The target is a DUF2577 domain-containing protein from Betaproteobacteria, or possibly one domain of it. The site is a surface of beta strands bordered by loops, and the binder is a nanobody. Nothing here is measured in an experiment: the structures and the effects on binding are all computed predictions.

Target: MESFKLSGQEGLIGTTIQIVIDKEAWLTRNKFEISSDFVGFIPKDALGARGKADEDKYPARGVPVDFDYGIVQSKCDIATRSSGVMRPRDNSGMSKFLKYSNAKIGDVVCITKTGERSFKIALVRR

Starting nanobody: QVQLQESGGGLVQAGGSLRLSCAASGSTFGIFLMGWYRQAPGKQRELVAHSFGDGYTNYADSVKGRFTISRDNAKNTVYLQMNSLKPEDTAVYYCNAKALESSNRIADYWGQGTQVTVSS

This is the structural model for those sequences.
Amino acid sequence: MESFKLSGQEGLIGTTIQIVIDKEAWLTRNKFEISSDFVGFIPKDALGARGKADEDKYPARGVPVDFDYGIVQSKCDIATRSSGVMRPRDNSGMSKFLKYSNAKIGDVVCITKTGERSFKIALVRR
Amino acid sequence: QVQLQESGGGLVQAGGSLRLSCAASGSTFGIFLMGWYRQAPGKQRELVAHSFGDGYTNYADSVKGRFTISRDNAKNTVYLQMNSLKPEDTAVYYCNAKALESSNRIADYWGQGTQVTVSS
Repeated sequence: MESFKLSGQEGLIGTTIQIVIDKEAWLTRNKFEISSDFVGFIPKDALGARGKADEDKYPARGVPVDFDYGIVQSKCDIATRSSGVMRPRDNSGMSKFLKYSNAKIGDVVCITKTGERSFKIALVRR
Repeated sequence: QVQLQESGGGLVQAGGSLRLSCAASGSTFGIFLMGWYRQAPGKQRELVAHSFGDGYTNYADSVKGRFTISRDNAKNTVYLQMNSLKPEDTAVYYCNAKALESSNRIADYWGQGTQVTVSS
């Protein structure tokens, strides 16, 4: 997203990013991904390699952060591709969130930074 | 298209209390987050407290245990009860609402601010 970049304040507590659920595979596999455009939103030390091929850019594991999905809480690092595409490493928390919220195409995952290493996840219906 | 109206600021002695109110009106259906920020002279605006629609609340470390955010679900109104006020709480306090609009953009709405001054 060349035209959308977070300002130099994207690491500030209170900042919210959005992820539109626009892929059926995300719903069938109960996952979402965070665009590389938002890499500055995440503490740098939380970025870990998604797989072995990504270890050229990222350590095998990052330092965990806290995710509050409402129905479930999770503490994990960020699994990051060399491209910068990210997701929380803990698939179980993300899966429970999407399933219990009954997420559908067009819904928006809003991630708000609530502390230096903590995030609140909400599903907002379109 | 969302309007925020703050009230409750003023001058208070250290150790005192104030209660801020913020009412949202207009097209409020997309609001998923309301909260309070503050800005002291020469400093960046900082989060004080958030209130999410599911009841989750979050506070800046500097105010935990002293400030309480609450929400009237029916009125789209958020409150900040500020107890044990200190001179370092002196700032302009801004209400914020975040809404997901039909364009899939998050819109931030801000009130005009209310001054809180805590004297020793």

Residues are numbered sequentially along each chain, not by an antibody scheme. Every edit is to the nanobody.

Problem: What happens with serine in place of Phe29 and phenylalanine in place of Tyr56? Phe29, in CDR1, has no lasting target contact, while Tyr56, in CDR2, lies against the target's Asp68 and Lys120.

Solution: The pair is predicted to be beneficial and becomes the best design so far. Ser29 stays off the target and Phe56 keeps both partners. The hydroxyl seems dispensable, but these contacts do not explain the gain.

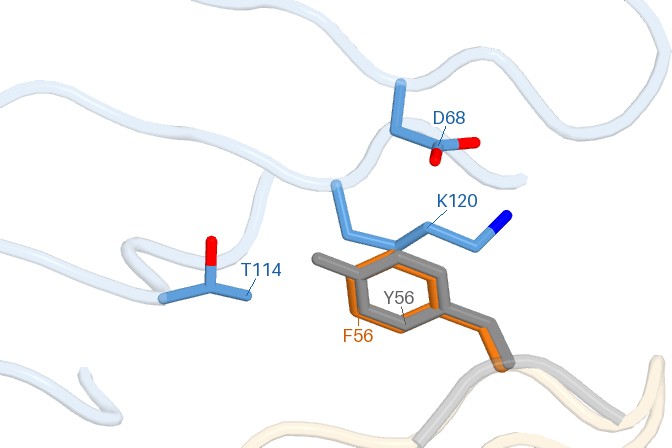
Phenylalanine in place of Tyr56 near target Asp68, Thr114 and Lys120, with the old side chain gray, the new one orange and the target blue. Here and below, any dashes link polar atoms that lie close in one sampled model; some don't hold up in repeat predictions, and the text doesn't count them.

Problem: How does the nanobody fare with aspartate in place of Phe52, isoleucine in place of Leu100 and arginine in place of Ser103? Phe52, in CDR2, rests on target Thr112 and Lys120. In CDR3, Leu100 meets target Val108 and Val124, and Ser103 has no steady partner.

Solution: This design is expected to be a much weaker binder, with no reliable placement on the target. Losing the ring at 52 may be responsible, though the edits cannot be separated.

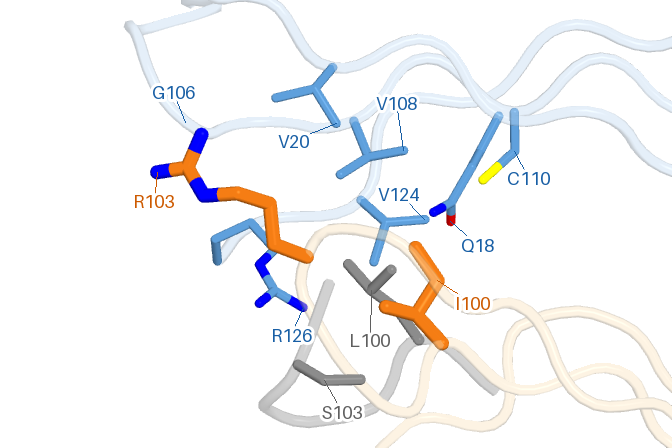
Isoleucine in place of Leu100 and arginine in place of Ser103, near target Val108, Val124 and Arg126.

Problem: What about leucine in place of Phe32 and glutamine in place of Phe52? Phe32, in CDR1, covers target Thr16, Cys110 and Val124, while Phe52 covers Thr112 and Lys120.

Solution: The edits are predicted to be strongly deleterious, and the binding position becomes uncertain. Removing two rings at once probably costs too much nonpolar contact.

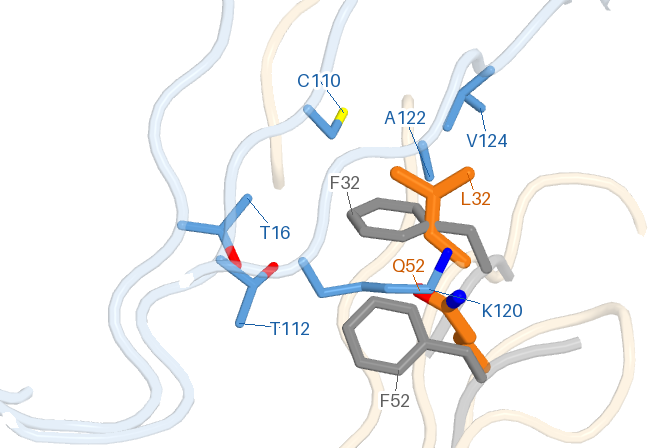
Leucine in place of Phe32 and glutamine in place of Phe52, overlaid on the earlier pose near target Cys110, Thr112 and Lys120.

Problem: What follows from tryptophan in place of Phe32, aspartate in place of Phe52 and asparagine in place of Phe56? The first ring touches the target's Cys110 patch, and the other two share its Lys120.

Solution: A far weaker binder is expected, and no trustworthy complex emerges. Aspartate could in principle pair with lysine, but Lys120 already has a salt bridge to the nanobody's Asp54. Its long hydrocarbon stem may be better served by rings.

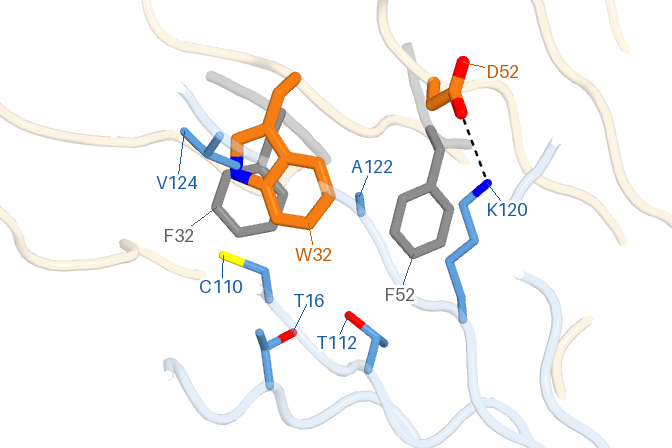
Tryptophan in place of Phe32 and aspartate in place of Phe52, near target Cys110, Thr112 and Lys120.

Problem: What is the effect of glutamate in place of Phe52, threonine in place of Lys98 and leucine in place of Arg105? Phe52 sits on target Thr112 and Lys120. In CDR3, Lys98 hydrogen-bonds to the backbone of target Gly14 and leans on Thr16, while Arg105 grazes Gln18.

Solution: The set is predicted to be highly deleterious, leaving no dependable pose. Aspartate, glutamine and glutamate at 52 have all accompanied large losses, which suggests a need for nonpolar surface, although none is tested alone.

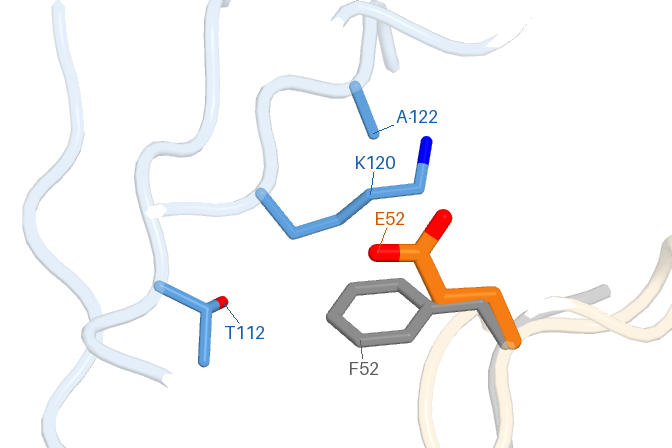
Glutamate in place of Phe52, overlaid on the earlier pose beside target Thr112, Lys120 and Ala122.

Problem: What does glutamine in place of Phe32 do by itself? The ring lies across target Thr16, Cys110 and Val124.

Solution: The design is expected to be a much weaker binder and cannot be placed with confidence. This largely nonpolar patch probably offers an amide too little to make up for the water it must shed.

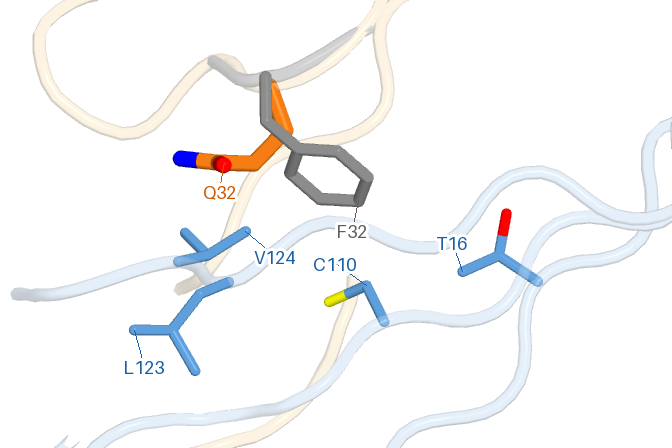
Glutamine in place of Phe32, overlaid on the earlier pose near target Thr16, Cys110 and Val124.

Problem: How about tyrosine in place of Phe32 and glutamine in place of Asn104? Phe32 occupies that same patch, and Asn104, in CDR3, hydrogen-bonds through its backbone to target Gln18.

Solution: Though chemically modest, the pair is predicted to be severely deleterious, with no convincing pose. A hydroxyl may be unwelcome at 32, but the longer side chain at 104 could also be responsible.

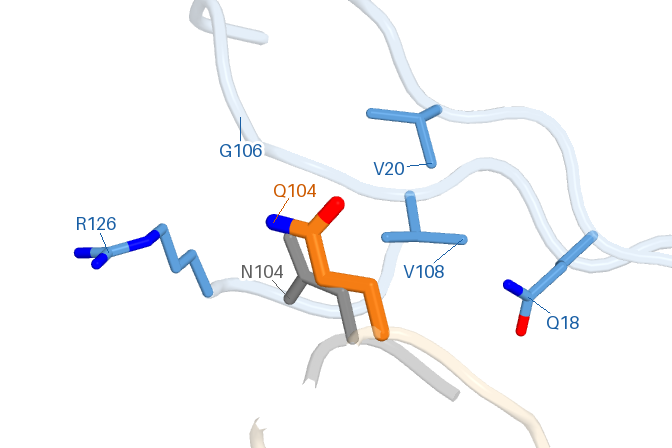
Glutamine in place of Asn104, near target Gln18, Val20 and Arg126.

Problem: What comes of valine in place of Leu33 and histidine in place of Ile106? Leu33, in CDR1, only brushes target Thr16 and Thr112. Ile106, in CDR3, touches target Thr16, Gln18 and Cys110 and makes a backbone hydrogen bond to Gln18.

Solution: This is expected to be a far weaker binder. The nanobody shifts, Val33 has no steady contact, and Leu100 reaches target Gln18. His106 loses Cys110 but keeps its other partners and adds a hydrogen bond to the Thr16 backbone. That bond may be a poor trade for isoleucine's fit.

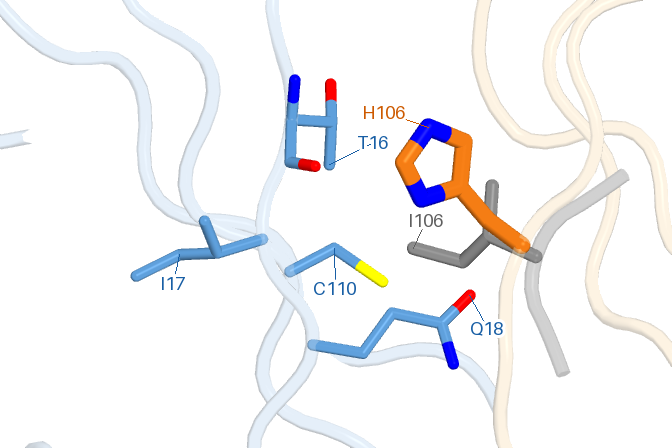
Histidine in place of Ile106, near target Thr16, Gln18 and Cys110.

Problem: What changes with glutamine in place of Lys98? The lysine bonds to the backbone of target Gly14 and rests against Thr16.

Solution: The edit is predicted to be beneficial, and the best design so far now carries it along with Ser29 and Phe56. Gln98 keeps the Gly14 bond and adds one to Thr16. The nanobody's Tyr37, Phe52 and Asn104 gain contacts with target Leu6, Thr114 and Arg126 respectively, while Ile106 leaves Cys110. A neutral amide that both donates and accepts hydrogen bonds probably suits this strand better than a charge.

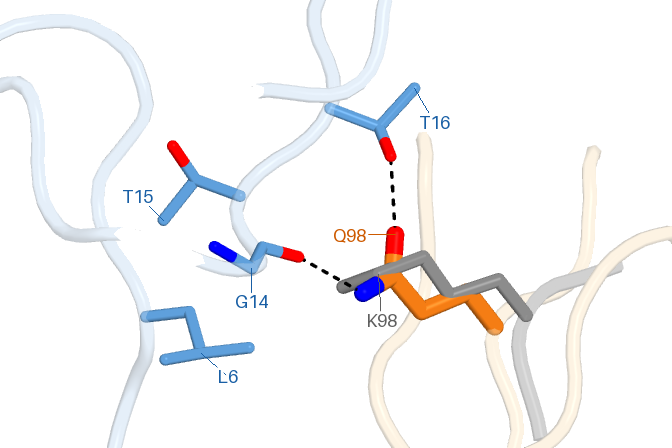
Glutamine in place of Lys98, near target Gly14, Thr15 and Thr16.

Problem: What results from lysine in place of Phe32, tyrosine in place of Phe56 and alanine in place of Asp108? The rings touch the target's Cys110 patch and its Asp68 and Lys120, respectively. Asp108, in CDR3, meets target Leu6.

Solution: The combination is predicted to be strongly deleterious, and its placement is unreliable. Tyr56 is compatible with the starting complex, so a charge on the nonpolar patch is a likelier cause, though Ala108 may contribute.

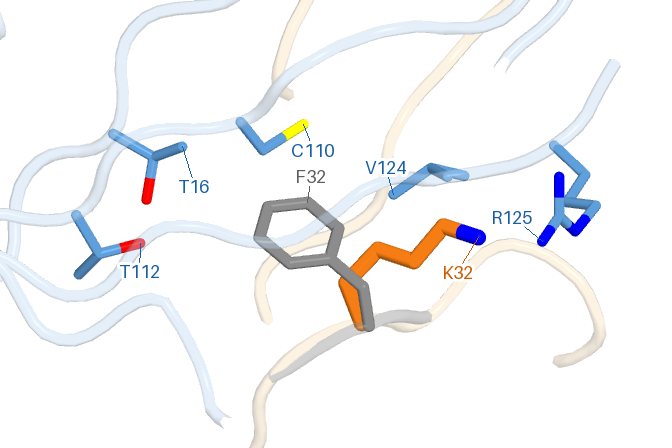
Lysine in place of Phe32, overlaid on the earlier pose near target Thr16, Cys110 and Val124.

Problem: What happens with histidine in place of both Asn58 and Asn104, and leucine in place of Ile106? Asn58, in CDR2, touches target Thr114 and bonds to its backbone. Asn104 contacts target Gln18, Val20 and Arg126, and Ile106 lies on Thr16 and Gln18.

Solution: A weaker binder is expected. His58 preserves the Thr114 contacts. His104 gains target Val108 and a bond to the backbone of target Gly106, but loses the hydrogen bond to Arg126. Leu106 no longer packs against Gln18, though its backbone bonds to it. Either loss might outweigh the gains.

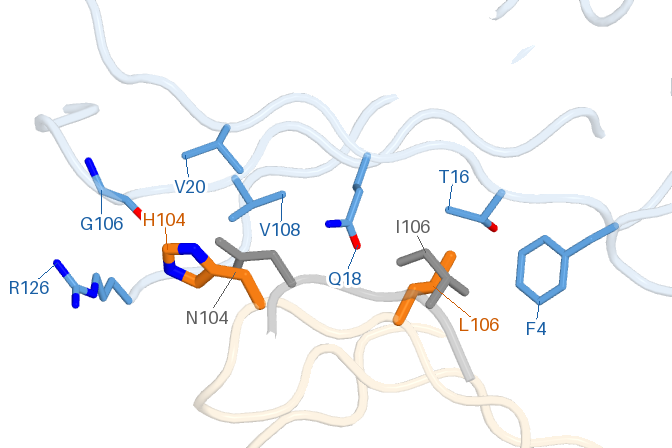
Histidine in place of Asn104 and leucine in place of Ile106, near target Thr16, Gln18 and Arg126.

Problem: With Gln98 present, what does glutamine in place of Phe32 do? The ring still spans target Thr16, Cys110 and Val124.

Solution: It is again predicted to be highly deleterious. This time there is a pose to inspect, and Gln32 retains only Val124, consistent with an amide fitting this patch poorly.

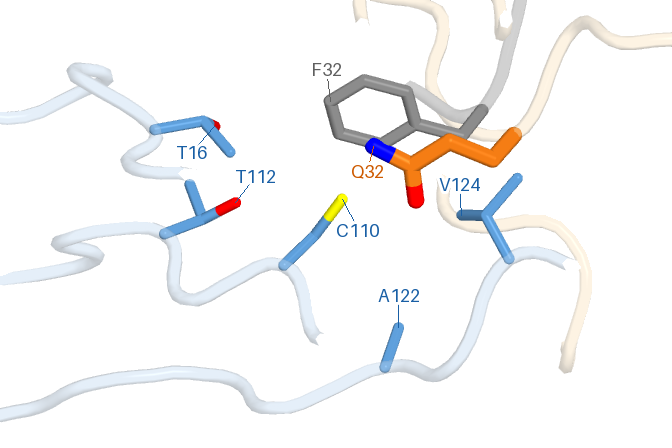
Glutamine in place of Phe32, near target Thr16, Cys110 and Val124.

Problem: What about asparagine in place of Ile106, which rests on target Thr16 and Gln18?

Solution: The design is expected to be a weaker binder. Asn106 has no lasting contact, and Asn104 loses its backbone bond to target Gln18. Framework residues Tyr37 and Arg45 also let go of target Leu6 and Phe4. Isoleucine's branched, nonpolar shape seems to help seat the wider interface.

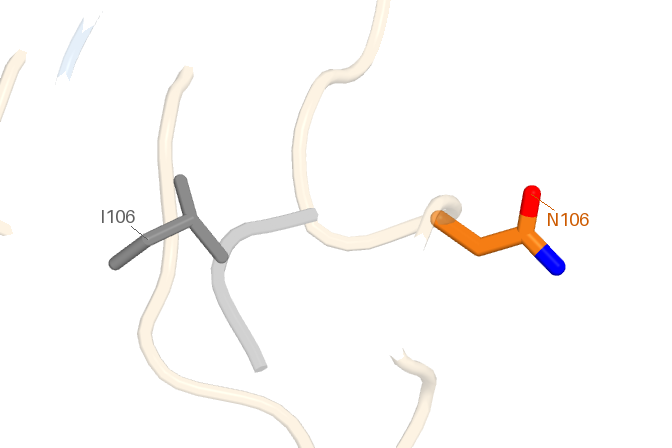
Asparagine in place of Ile106, with the earlier nanobody overlaid on the new pose and no target residue near enough to draw.

Problem: What follows from valine in place of both Phe32 and Leu100, and aspartate in place of Glu101? Phe32 covers target Thr16, Cys110 and Val124. Leu100 touches target Val108, Val124 and Arg126, and the backbone of Glu101 bonds to Arg126.

Solution: The trio is predicted to be beneficial and joins the best design so far. Val32 touches only Cys110, while Val100 and Asp101 keep their predecessors' partners. Leu33 settles on target Thr112, His50 meets Gly14, and Gln98 adds a bond to the Thr16 backbone. Contacts from Leu47 to target Ile13, Phe52 to Thr114 and Asn104 to Gln18 disappear. Smaller side chains may let neighbors sit closer, but no one edit can be credited.

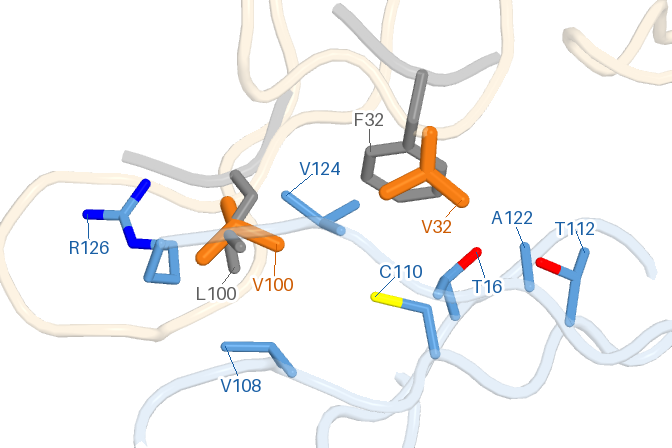
Valine in place of Phe32 and Leu100, near target Val108, Cys110 and Val124.

Problem: What does asparagine in place of Phe56 do alone? The ring lies against target Asp68 and Lys120.

Solution: A much weaker binder is expected. Asn56 merely grazes target Ala122, the nanobody shifts, and framework Arg45 and Trp110 lose a contact and a hydrogen bond, respectively, with target Phe4. A broad ring here probably helps fix the nanobody's orientation.

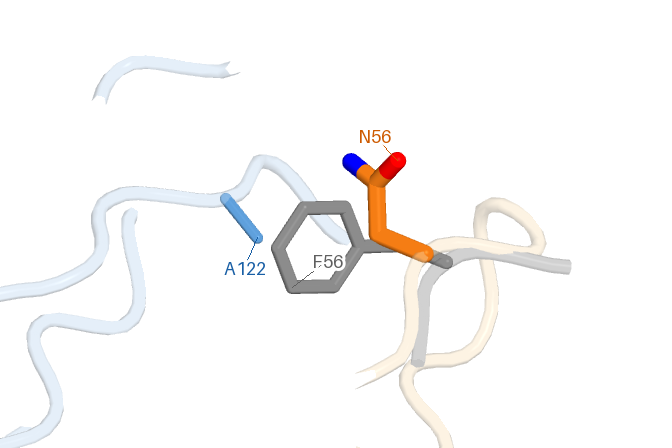
Asparagine in place of Phe56, with the earlier nanobody overlaid on the new pose near target Ala122.

Problem: What is the effect of valine in place of Leu33 and glutamate in place of Asp108? The old residues touch target Thr112 and Leu6, respectively.

Solution: The pair is predicted to be neutral and is not carried forward. Val33 just brushes target Thr16, and Glu108 has no steady partner. Tyr37 loses its bond to target Gly14, and Arg45 and Trp110 loosen their hold on Phe4. The contacts do not explain why so little changes.

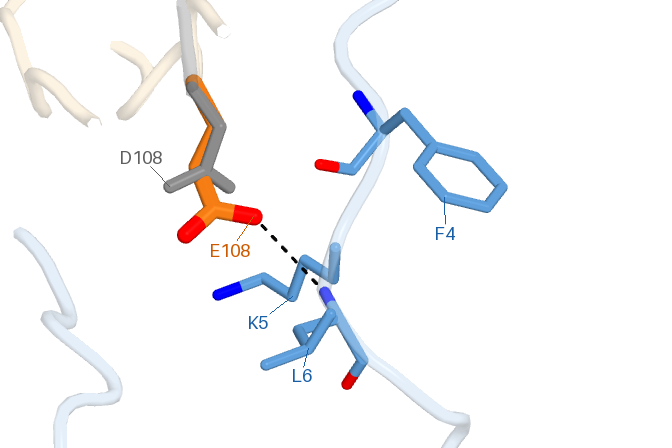
Glutamate in place of Asp108, near target Phe4, Lys5 and Leu6.

The best design overall carries Ser29, Val32, Phe56, Gln98, Val100 and Asp101. It is expected to be a much stronger binder than the starting nanobody, and its modelled interface is a confident one.

Final nanobody: QVQLQESGGGLVQAGGSLRLSCAASGSTSGIVLMGWYRQAPGKQRELVAHSFGDGFTNYADSVKGRFTISRDNAKNTVYLQMNSLKPEDTAVYYCNAQAVDSSNRIADYWGQGTQVTVSS

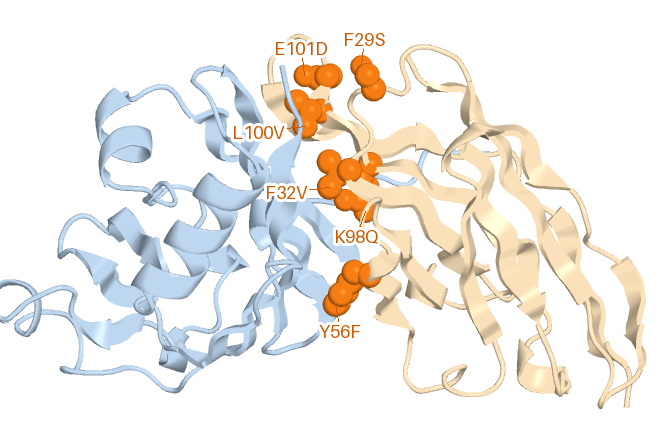
The final complex, with the target pale blue, the nanobody pale orange and the side chains that differ from the start as orange spheres.

The predictions favor nonpolar cover for the target's strands. In CDR2, that means rings at 52 and 56 against target Lys120 and its neighbors, alongside the Asp54 salt bridge and the bond from Asn58 to target Thr114. The target's Cys110, Val108 and Val124 suit nonpolar residues at nanobody positions 32 and 100, where valines suffice in combination with Asp101. Isoleucine is favored at 106, over target Thr16 and Gln18.

Polar contacts are favored where they have partners: glutamine at 98 for target Gly14 and Thr16, and Asn104 and the backbone of 101 for Arg126. Framework Tyr37, Arg45 and Trp110 complete the interface at target Phe4 and Leu6.

The predictions argue most clearly against small polar amides at 32, 56 and 106. Polar or acidic residues at 52, and lysine or larger rings at 32, also look unfavorable, though that evidence comes only from combined edits.